# Mutating a minibinder against a Helicobacter periplasmic protein

The target is a periplasmic protein from Helicobacter.

Target sequence: MRIYTLLGSLALLSLTLLQATDSQAIKPPRHAMDYYAFSQTLSGNPKQDMPRIAGIIARNLSACYVRAHTLAGNTTAMERVKYGCELEAYNMANIPIHRHYAMRGELLEYDEIQARKERFFTQYKSRIYESAKELAELELGL

Starting binder: MGYLDKLSEKDRKEVIRKFNKIKDKVLKTGDREPLESLTFYLTFENPKMSYKMAKKSVEELFAQA

Folding the sequences together gives this model.
Amino acid sequence: MRIYTLLGSLALLSLTLLQATDSQAIKPPRHAMDYYAFSQTLSGNPKQDMPRIAGIIARNLSACYVRAHTLAGNTTAMERVKYGCELEAYNMANIPIHRHYAMRGELLEYDEIQARKERFFTQYKSRIYESAKELAELELGL
Amino acid sequence: MGYLDKLSEKDRKEVIRKFNKIKDKVLKTGDREPLESLTFYLTFENPKMSYKMAKKSVEELFAQA
């Protein structure tokens, strides 16, 4: 079937792109960092850990903001993507916060992690967002 | 350095100490990741320091190296 031949060629191209994407994932983008790998570096000392957690969240949020500016076709779509970035940052913060308290000997249940995360964001949220915006602006040449 | 002068002497010395620990590696490898990590350290350890102020401070330190 001639249609299947064309679809077969596209499928092979897609597999090649997936393989290239996997190879390129060896190094994360300059701002984006793997939350799991980062969390393995946490000590359980809050004076050391909390600013570092804020920094990694700001870096990853900034990378997401840059993608929003690059991929959205209009201002409304861009703002929707940026809001999704902020939800993702809030949700992904579970990983380093859970690890931080585990390093302190506290094996927290889900609702306990949320309470700790809420306190963390009460302290750091405005500066995380400001820093992520500033970094994204520098990357975009704004 | 401009914005670093607004820090306490203790905080300024700590930033310079951290910078000195990484500068040779950055110069040898060209990998600026340690400078960005130091920038975020300065930003979040010092509430009066914005990311842009911290980045300019670290860039000024590196330019003198």

Nothing here is measured in a lab: structures and outcomes alike are computed predictions.

## Trial 1: S37->D

Binder S37, on helix 2, only grazes target R59. Would you expect S37->D to loosen the binder's hold?

Prediction: No, the modelled hold tightens. D37 forms a salt bridge with target R52, suggesting that negative charge suits this arginine-bearing patch. This variant becomes the template, the design that further mutations build on.

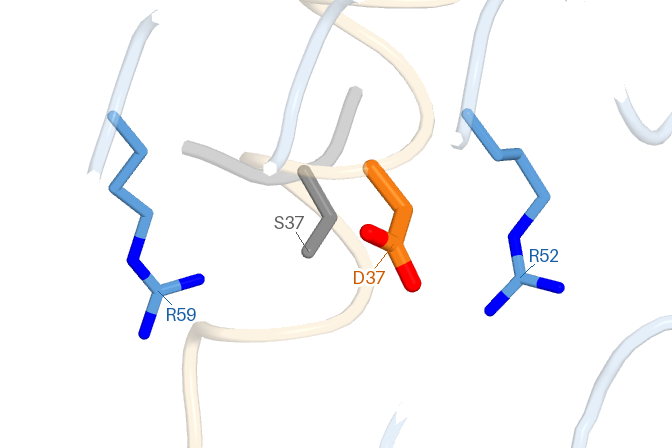
S37->D near target R52 and R59, with the old side chain gray, the new one orange and target residues blue. Dashes in these pictures mark polar contacts in a single prediction; only those that persist from model to model count as bonds in the text.

## Trial 2: F40->D

Binder F40, on helix 2, rests against target G55, R59 and L135. Does F40->D make the binder stick better?

Prediction: No, computed binding stays roughly level. In a shifted pose, binder D40 and E36 pair with target R59, while binder E33 lets go of it. New charge pairs may offset the lost packing. The template is unchanged.

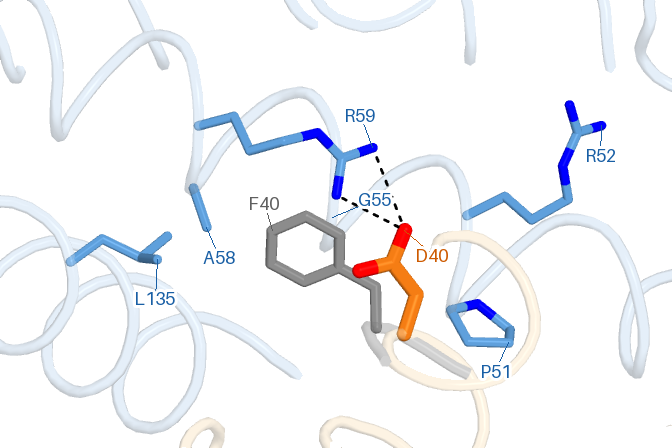
F40->D with target G55, R59 and L135.

## Trial 3: E33->K and T43->M

On binder helix 2, E33 forms a salt bridge with target R59, and the T43 backbone hydrogen-bonds to target R127. Do E33->K and T43->M weaken binding?

Prediction: Yes, predicted binding is far weaker, with no reliable placement of the binder. Lysine may be repelled by the target's arginines, though either mutation could be responsible. Neither is kept.

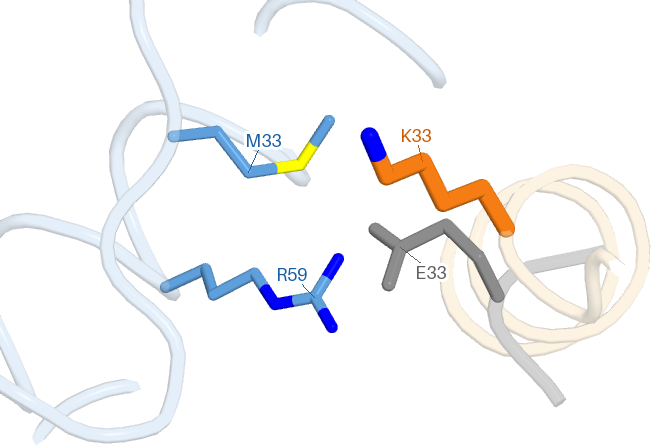
E33->K with target M33 and R59.

## Trial 4: E45->D and M49->T

Binder E45, on helix 2, lies against target P51, and the backbone of binder loop residue M49 hydrogen-bonds to target R127. With E45->D and M49->T, is affinity lost or gained?

Prediction: Computed affinity rises. D45 only brushes target K47 and P51, and T49 has no stable contact. Elsewhere, binder D37 gains a salt bridge to target R59, and binder Y41 engages target Q48 and the K47 backbone, so the benefit may be indirect. Both mutations enter the template.

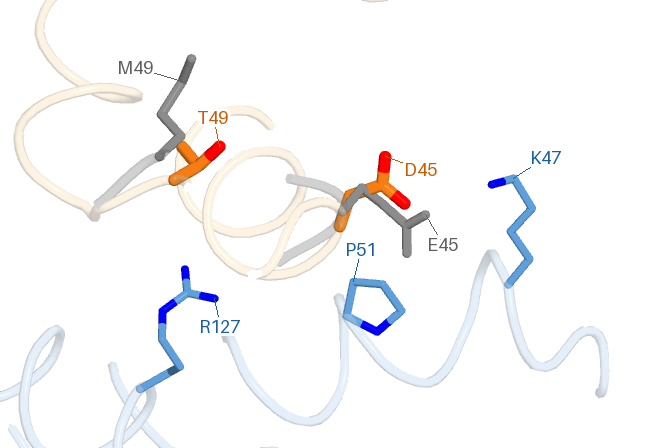
E45->D and M49->T with target K47, P51 and R127, the old binder overlaid on the new pose.

## Trial 5: E33->I and E59->H

Binder E33 pairs with target R59, while binder E59, on helix 3, has no lasting target contact. Would you expect E33->I with E59->H to loosen the hold?

Prediction: Yes, the modelled hold loosens greatly, and the pose is uncertain. Losing the salt bridge is a plausible cause, but the two mutations are not separated. The template stands.

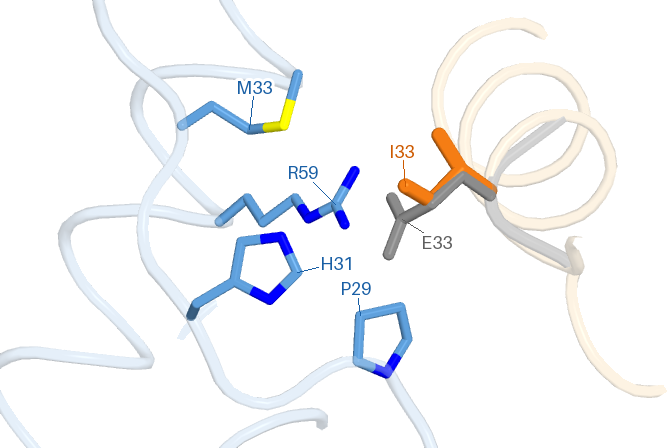
E33->I overlaid on the earlier pose, near target P29, H31, M33 and R59.

## Trial 6: R32->L and F40->T

On binder helix 2, R32 makes no consistent target contact, while F40 sits against target G55, A58, R59 and L135. Do R32->L and F40->T improve binding?

Prediction: No, binding is predicted to be much worse, and no dependable pose emerges. Threonine may give up the ring's packing without offering a charge in return, although R32->L could also contribute. Both are dropped.

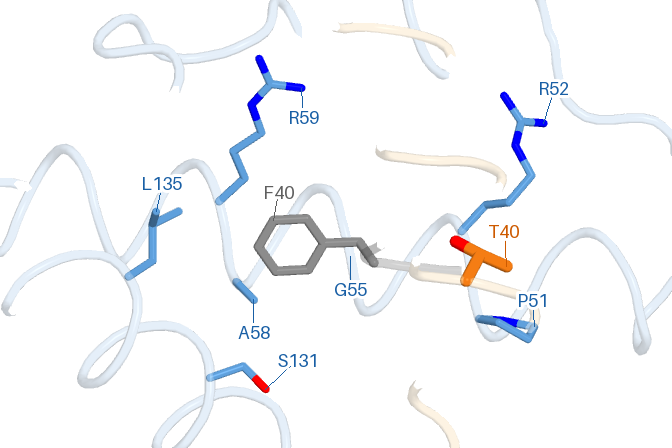
F40->T overlaid on the earlier pose, near target G55, A58, R59 and L135.

## Trial 7: F40->D and T49->M

Binder F40 still covers target G55, A58, R59 and L135, and binder T49 has no regular target partner. Do F40->D and T49->M weaken binding?

Prediction: No, predicted binding strengthens greatly, and both mutations join the template. D40 lies against target R52 and forms a salt bridge with R59, while the restored M49 regains its backbone bond to target R127. Binder E33 switches to target R52, and binder E36 takes up target R59.

This variant differs from that of trial 2 only by having D45 instead of E45. The shorter acid there appears to help when D40 is present, perhaps by letting the helix settle against both arginines.

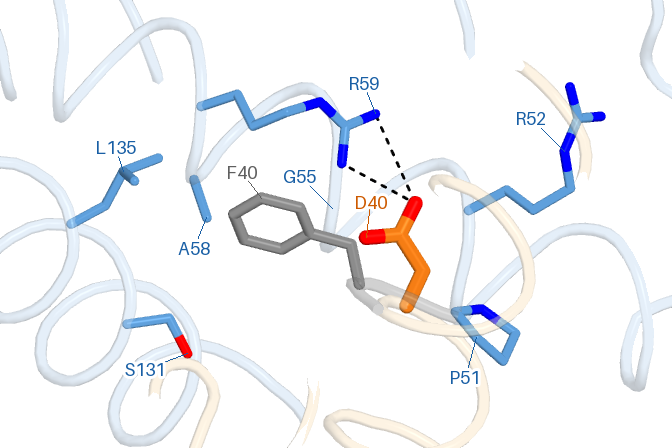
F40->D with target R52, G55, R59 and L135.

## Trial 8: Y41->E

Binder Y41, on helix 2, hydrogen-bonds to the backbone of target Q48 and lies across Q48, P51 and R52. Does the Y41->E variant lose or gain affinity?

Prediction: It loses much of its computed affinity and cannot be placed with confidence. Even beside an arginine, an acid probably cannot replace tyrosine's broad ring and hydrogen-bond donor. The template keeps Y41.

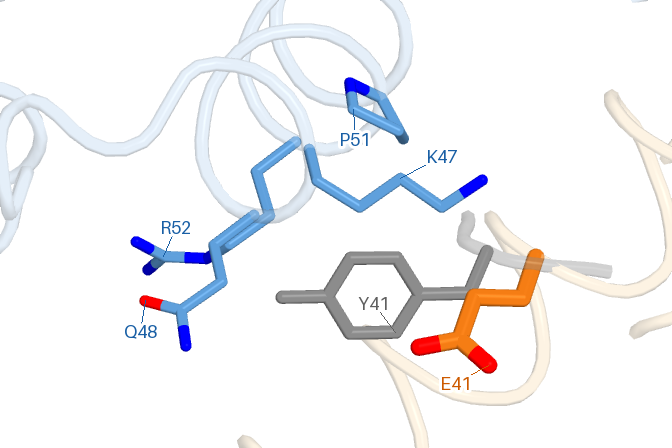
Y41->E overlaid on the earlier pose, near target K47, Q48, P51 and R52.

## Trial 9: F44->L

Binder F44, on helix 2, nestles among target P51, A54, G55, Y124, R127 and I128. Would you expect F44->L to loosen the hold?

Prediction: Yes, the predicted hold is far looser, with no trustworthy pose. Leucine is hydrophobic too, but probably lacks the size and flat shape that this pocket favors. F44 stays.

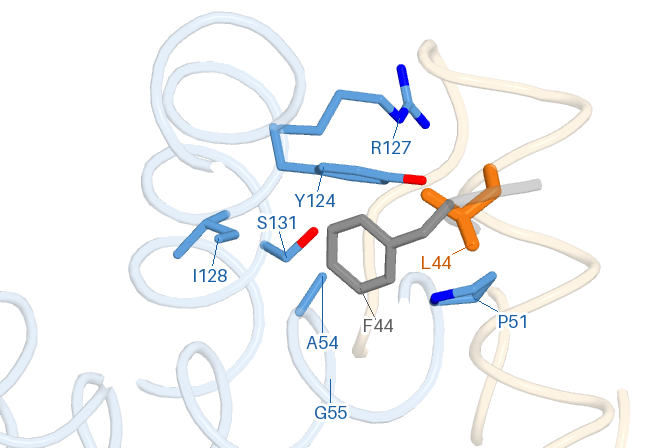
F44->L overlaid on the earlier pose, near target P51, A54, Y124 and I128.

## Trial 10: E33->D

Binder E33 now forms a salt bridge with target R52. Does E33->D make the binder stick better?

Prediction: No, modelled binding is far worse. D33 pairs with target K27 and R30 instead, the pose moves, and binder K55 and K56 lose their packing against target L135 and L138, respectively. Since the charge is unchanged, side-chain reach seems to matter. The template retains E33.

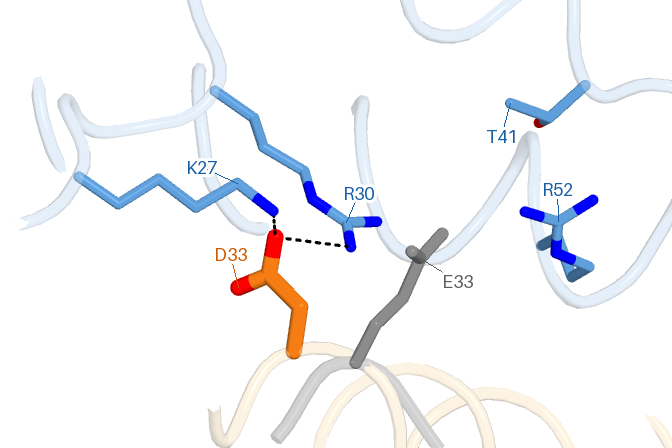
E33->D with target K27, R30, T41 and R52.

## Trial 11: F44->S and D45->L

Binder F44 fills the pocket around target A54 and I128, while binder D45 touches target P51 and forms a salt bridge with K47. Do F44->S and D45->L weaken binding?

Prediction: Yes, computed binding falls steeply, leaving the pose in doubt. Serine probably leaves the pocket underfilled, and leucine cannot form a salt bridge, but their shares of the loss are unknown. Neither is carried forward.

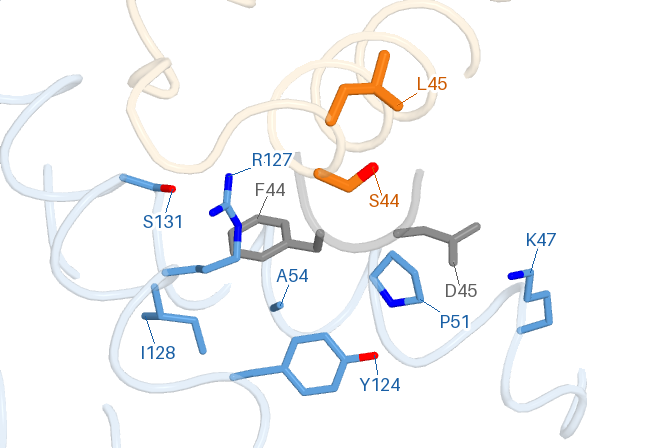
F44->S and D45->L overlaid on the earlier pose, near target K47, P51, A54 and I128.

## Trial 12: T43->D and F44->I

Binder T43 hydrogen-bonds through its backbone to target R127, which also lines the pocket holding binder F44. With T43->D and F44->I, is affinity lost or gained?

Prediction: A large loss is expected, and the binder has no well-defined placement. Branched isoleucine may fit poorly where the ring sat, though an effect of D43 cannot be excluded. The template is unchanged.

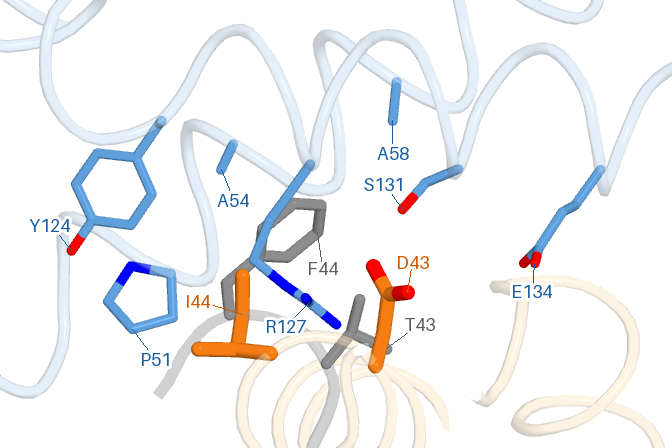
T43->D and F44->I overlaid on the earlier pose, near target A54, Y124, R127 and S131.

## Trial 13: F44->D

The ring of binder F44 contacts target R127 as well as nonpolar P51, A54 and I128. Would you expect F44->D to loosen the hold?

Prediction: Yes, the modelled hold loosens sharply, without a credible pose. Burying a charge in this largely nonpolar pocket is probably costly, despite the nearby arginine. The mutation is set aside.

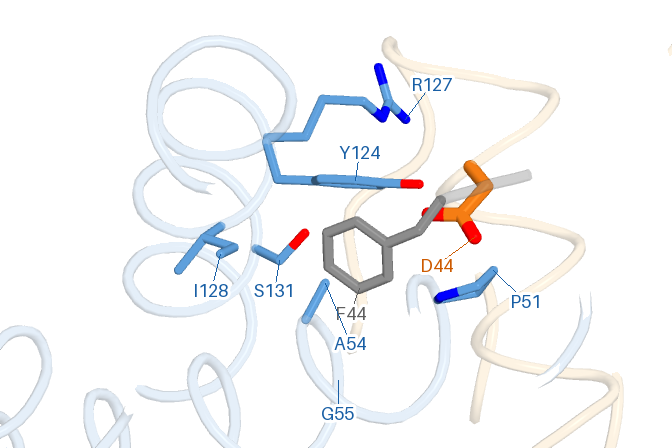
F44->D overlaid on the earlier pose, near target P51, A54, R127 and I128.

## Trial 14: D40->T and K48->M

Binder D40 touches target R52 and pairs with R59, and the backbone of binder loop residue K48 hydrogen-bonds to target R127. Do D40->T and K48->M improve binding?

Prediction: No, predicted binding is much worse, and the pose is unresolved. Methionine could in principle keep a backbone bond, so the missing acid is the likelier cause, though it is not tested alone. Both are dropped.

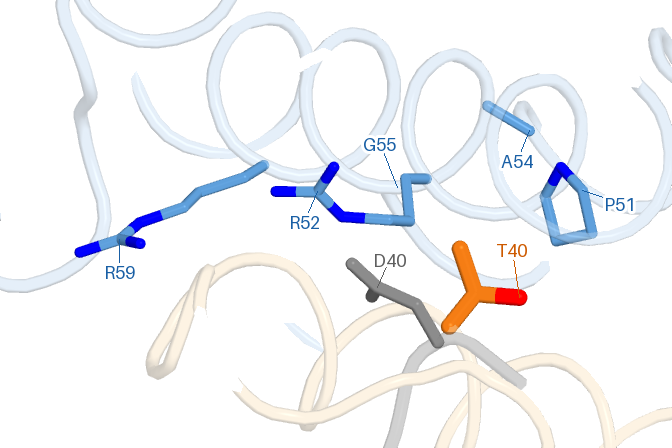
D40->T with target R52, G55 and R59.

## Trial 15: E36->H and Y41->Q

Binder E36, on helix 2, forms a salt bridge with target R59, and binder Y41 spans target Q48, P51 and R52. Do E36->H and Y41->Q weaken binding?

Prediction: Yes, computed binding is far weaker. In an altered pose, H36 touches target R59 without a salt bridge, Q41 retains only target R52, and binder E33 loses its salt bridge. Reduced charge pairing and ring packing may both contribute. The template stands.

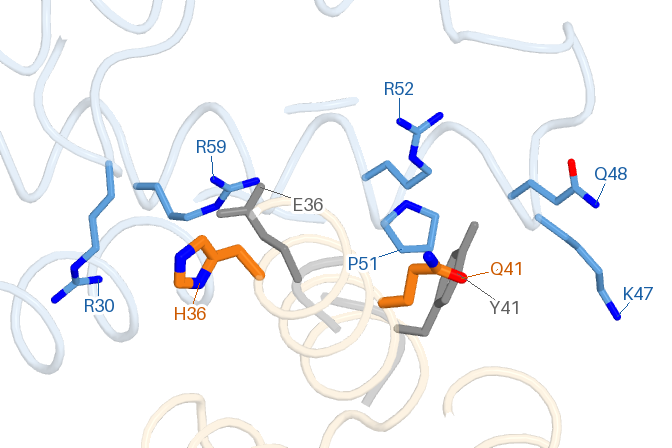
E36->H and Y41->Q with target Q48, P51, R52 and R59.

## Trial 16: D40->E and K55->I

Binder D40 contacts target R52 and R59, while binder K55, on helix 3, leans on target L135. With D40->E and K55->I, is affinity lost or gained?

Prediction: Modelled affinity drops greatly. E40 keeps the salt bridge to target R59 but rests on G55 instead of R52, and I55 only skims target L135 and L138. The pose changes, and binder E33 and E36 lose their salt bridges. The longer acid may disrupt its neighbors' pairing, though I55 could also matter. Neither is kept.

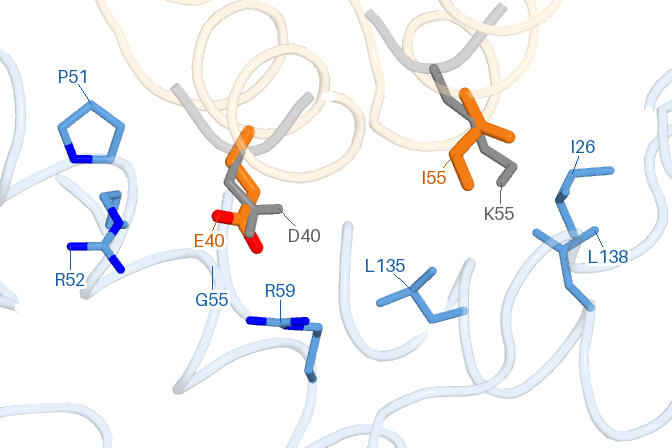
D40->E and K55->I with target R52, G55, R59, L135 and L138, the old binder overlaid on the new pose.

## Trial 17: E33->Y and Y41->N

Binder E33 pairs with target R52, and binder Y41 covers target Q48, P51 and R52. Would you expect E33->Y with Y41->N to loosen the hold?

Prediction: Yes, the predicted hold is much looser, with no reliable pose. The lost charge and the lost ring could each explain this, since both positions are sensitive to single mutations. The template is unchanged.

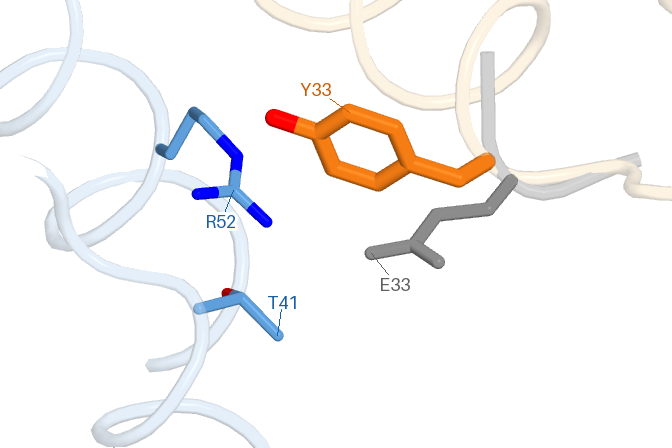
E33->Y overlaid on the earlier pose, near target T41 and R52.

## What this target wants from a binder

The best design overall comes from trial 7 and is predicted to bind far better than the start. It carries S37->D, F40->D and E45->D, with M49 restored.

Final binder: MGYLDKLSEKDRKEVIRKFNKIKDKVLKTGDREPLEDLTDYLTFDNPKMSYKMAKKSVEELFAQA

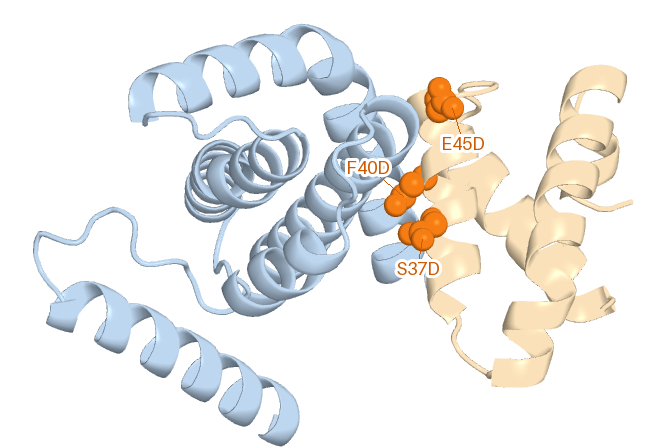
The final complex, with the target pale blue, the binder pale orange and side chains that differ from the start as orange spheres.

The predictions favor an acidic face on binder helix 2: E33 and D37 pair with target R52, E36 and D40 with target R59, and D45 with target K47. Length appears to count alongside charge, with glutamate preferred at 33 and aspartate at 45 and, less certainly, at 40.

They also favor aromatic binder residues at 41 and 44: tyrosine against target Q48, P51 and R52, and phenylalanine in the pocket around target A54, Y124 and I128. Less thoroughly tested are the backbone bonds from binder T43, K48 and M49 to target R127, and the packing of binder helix 3 along target E134, L135 and L138.

The predictions argue against replacing either ring with a smaller or charged side chain, removing the acids that face the arginines, or assuming that a conservative swap is harmless. A mutation that looks neutral alone, as F40->D does, may still be favored once a nearby position changes.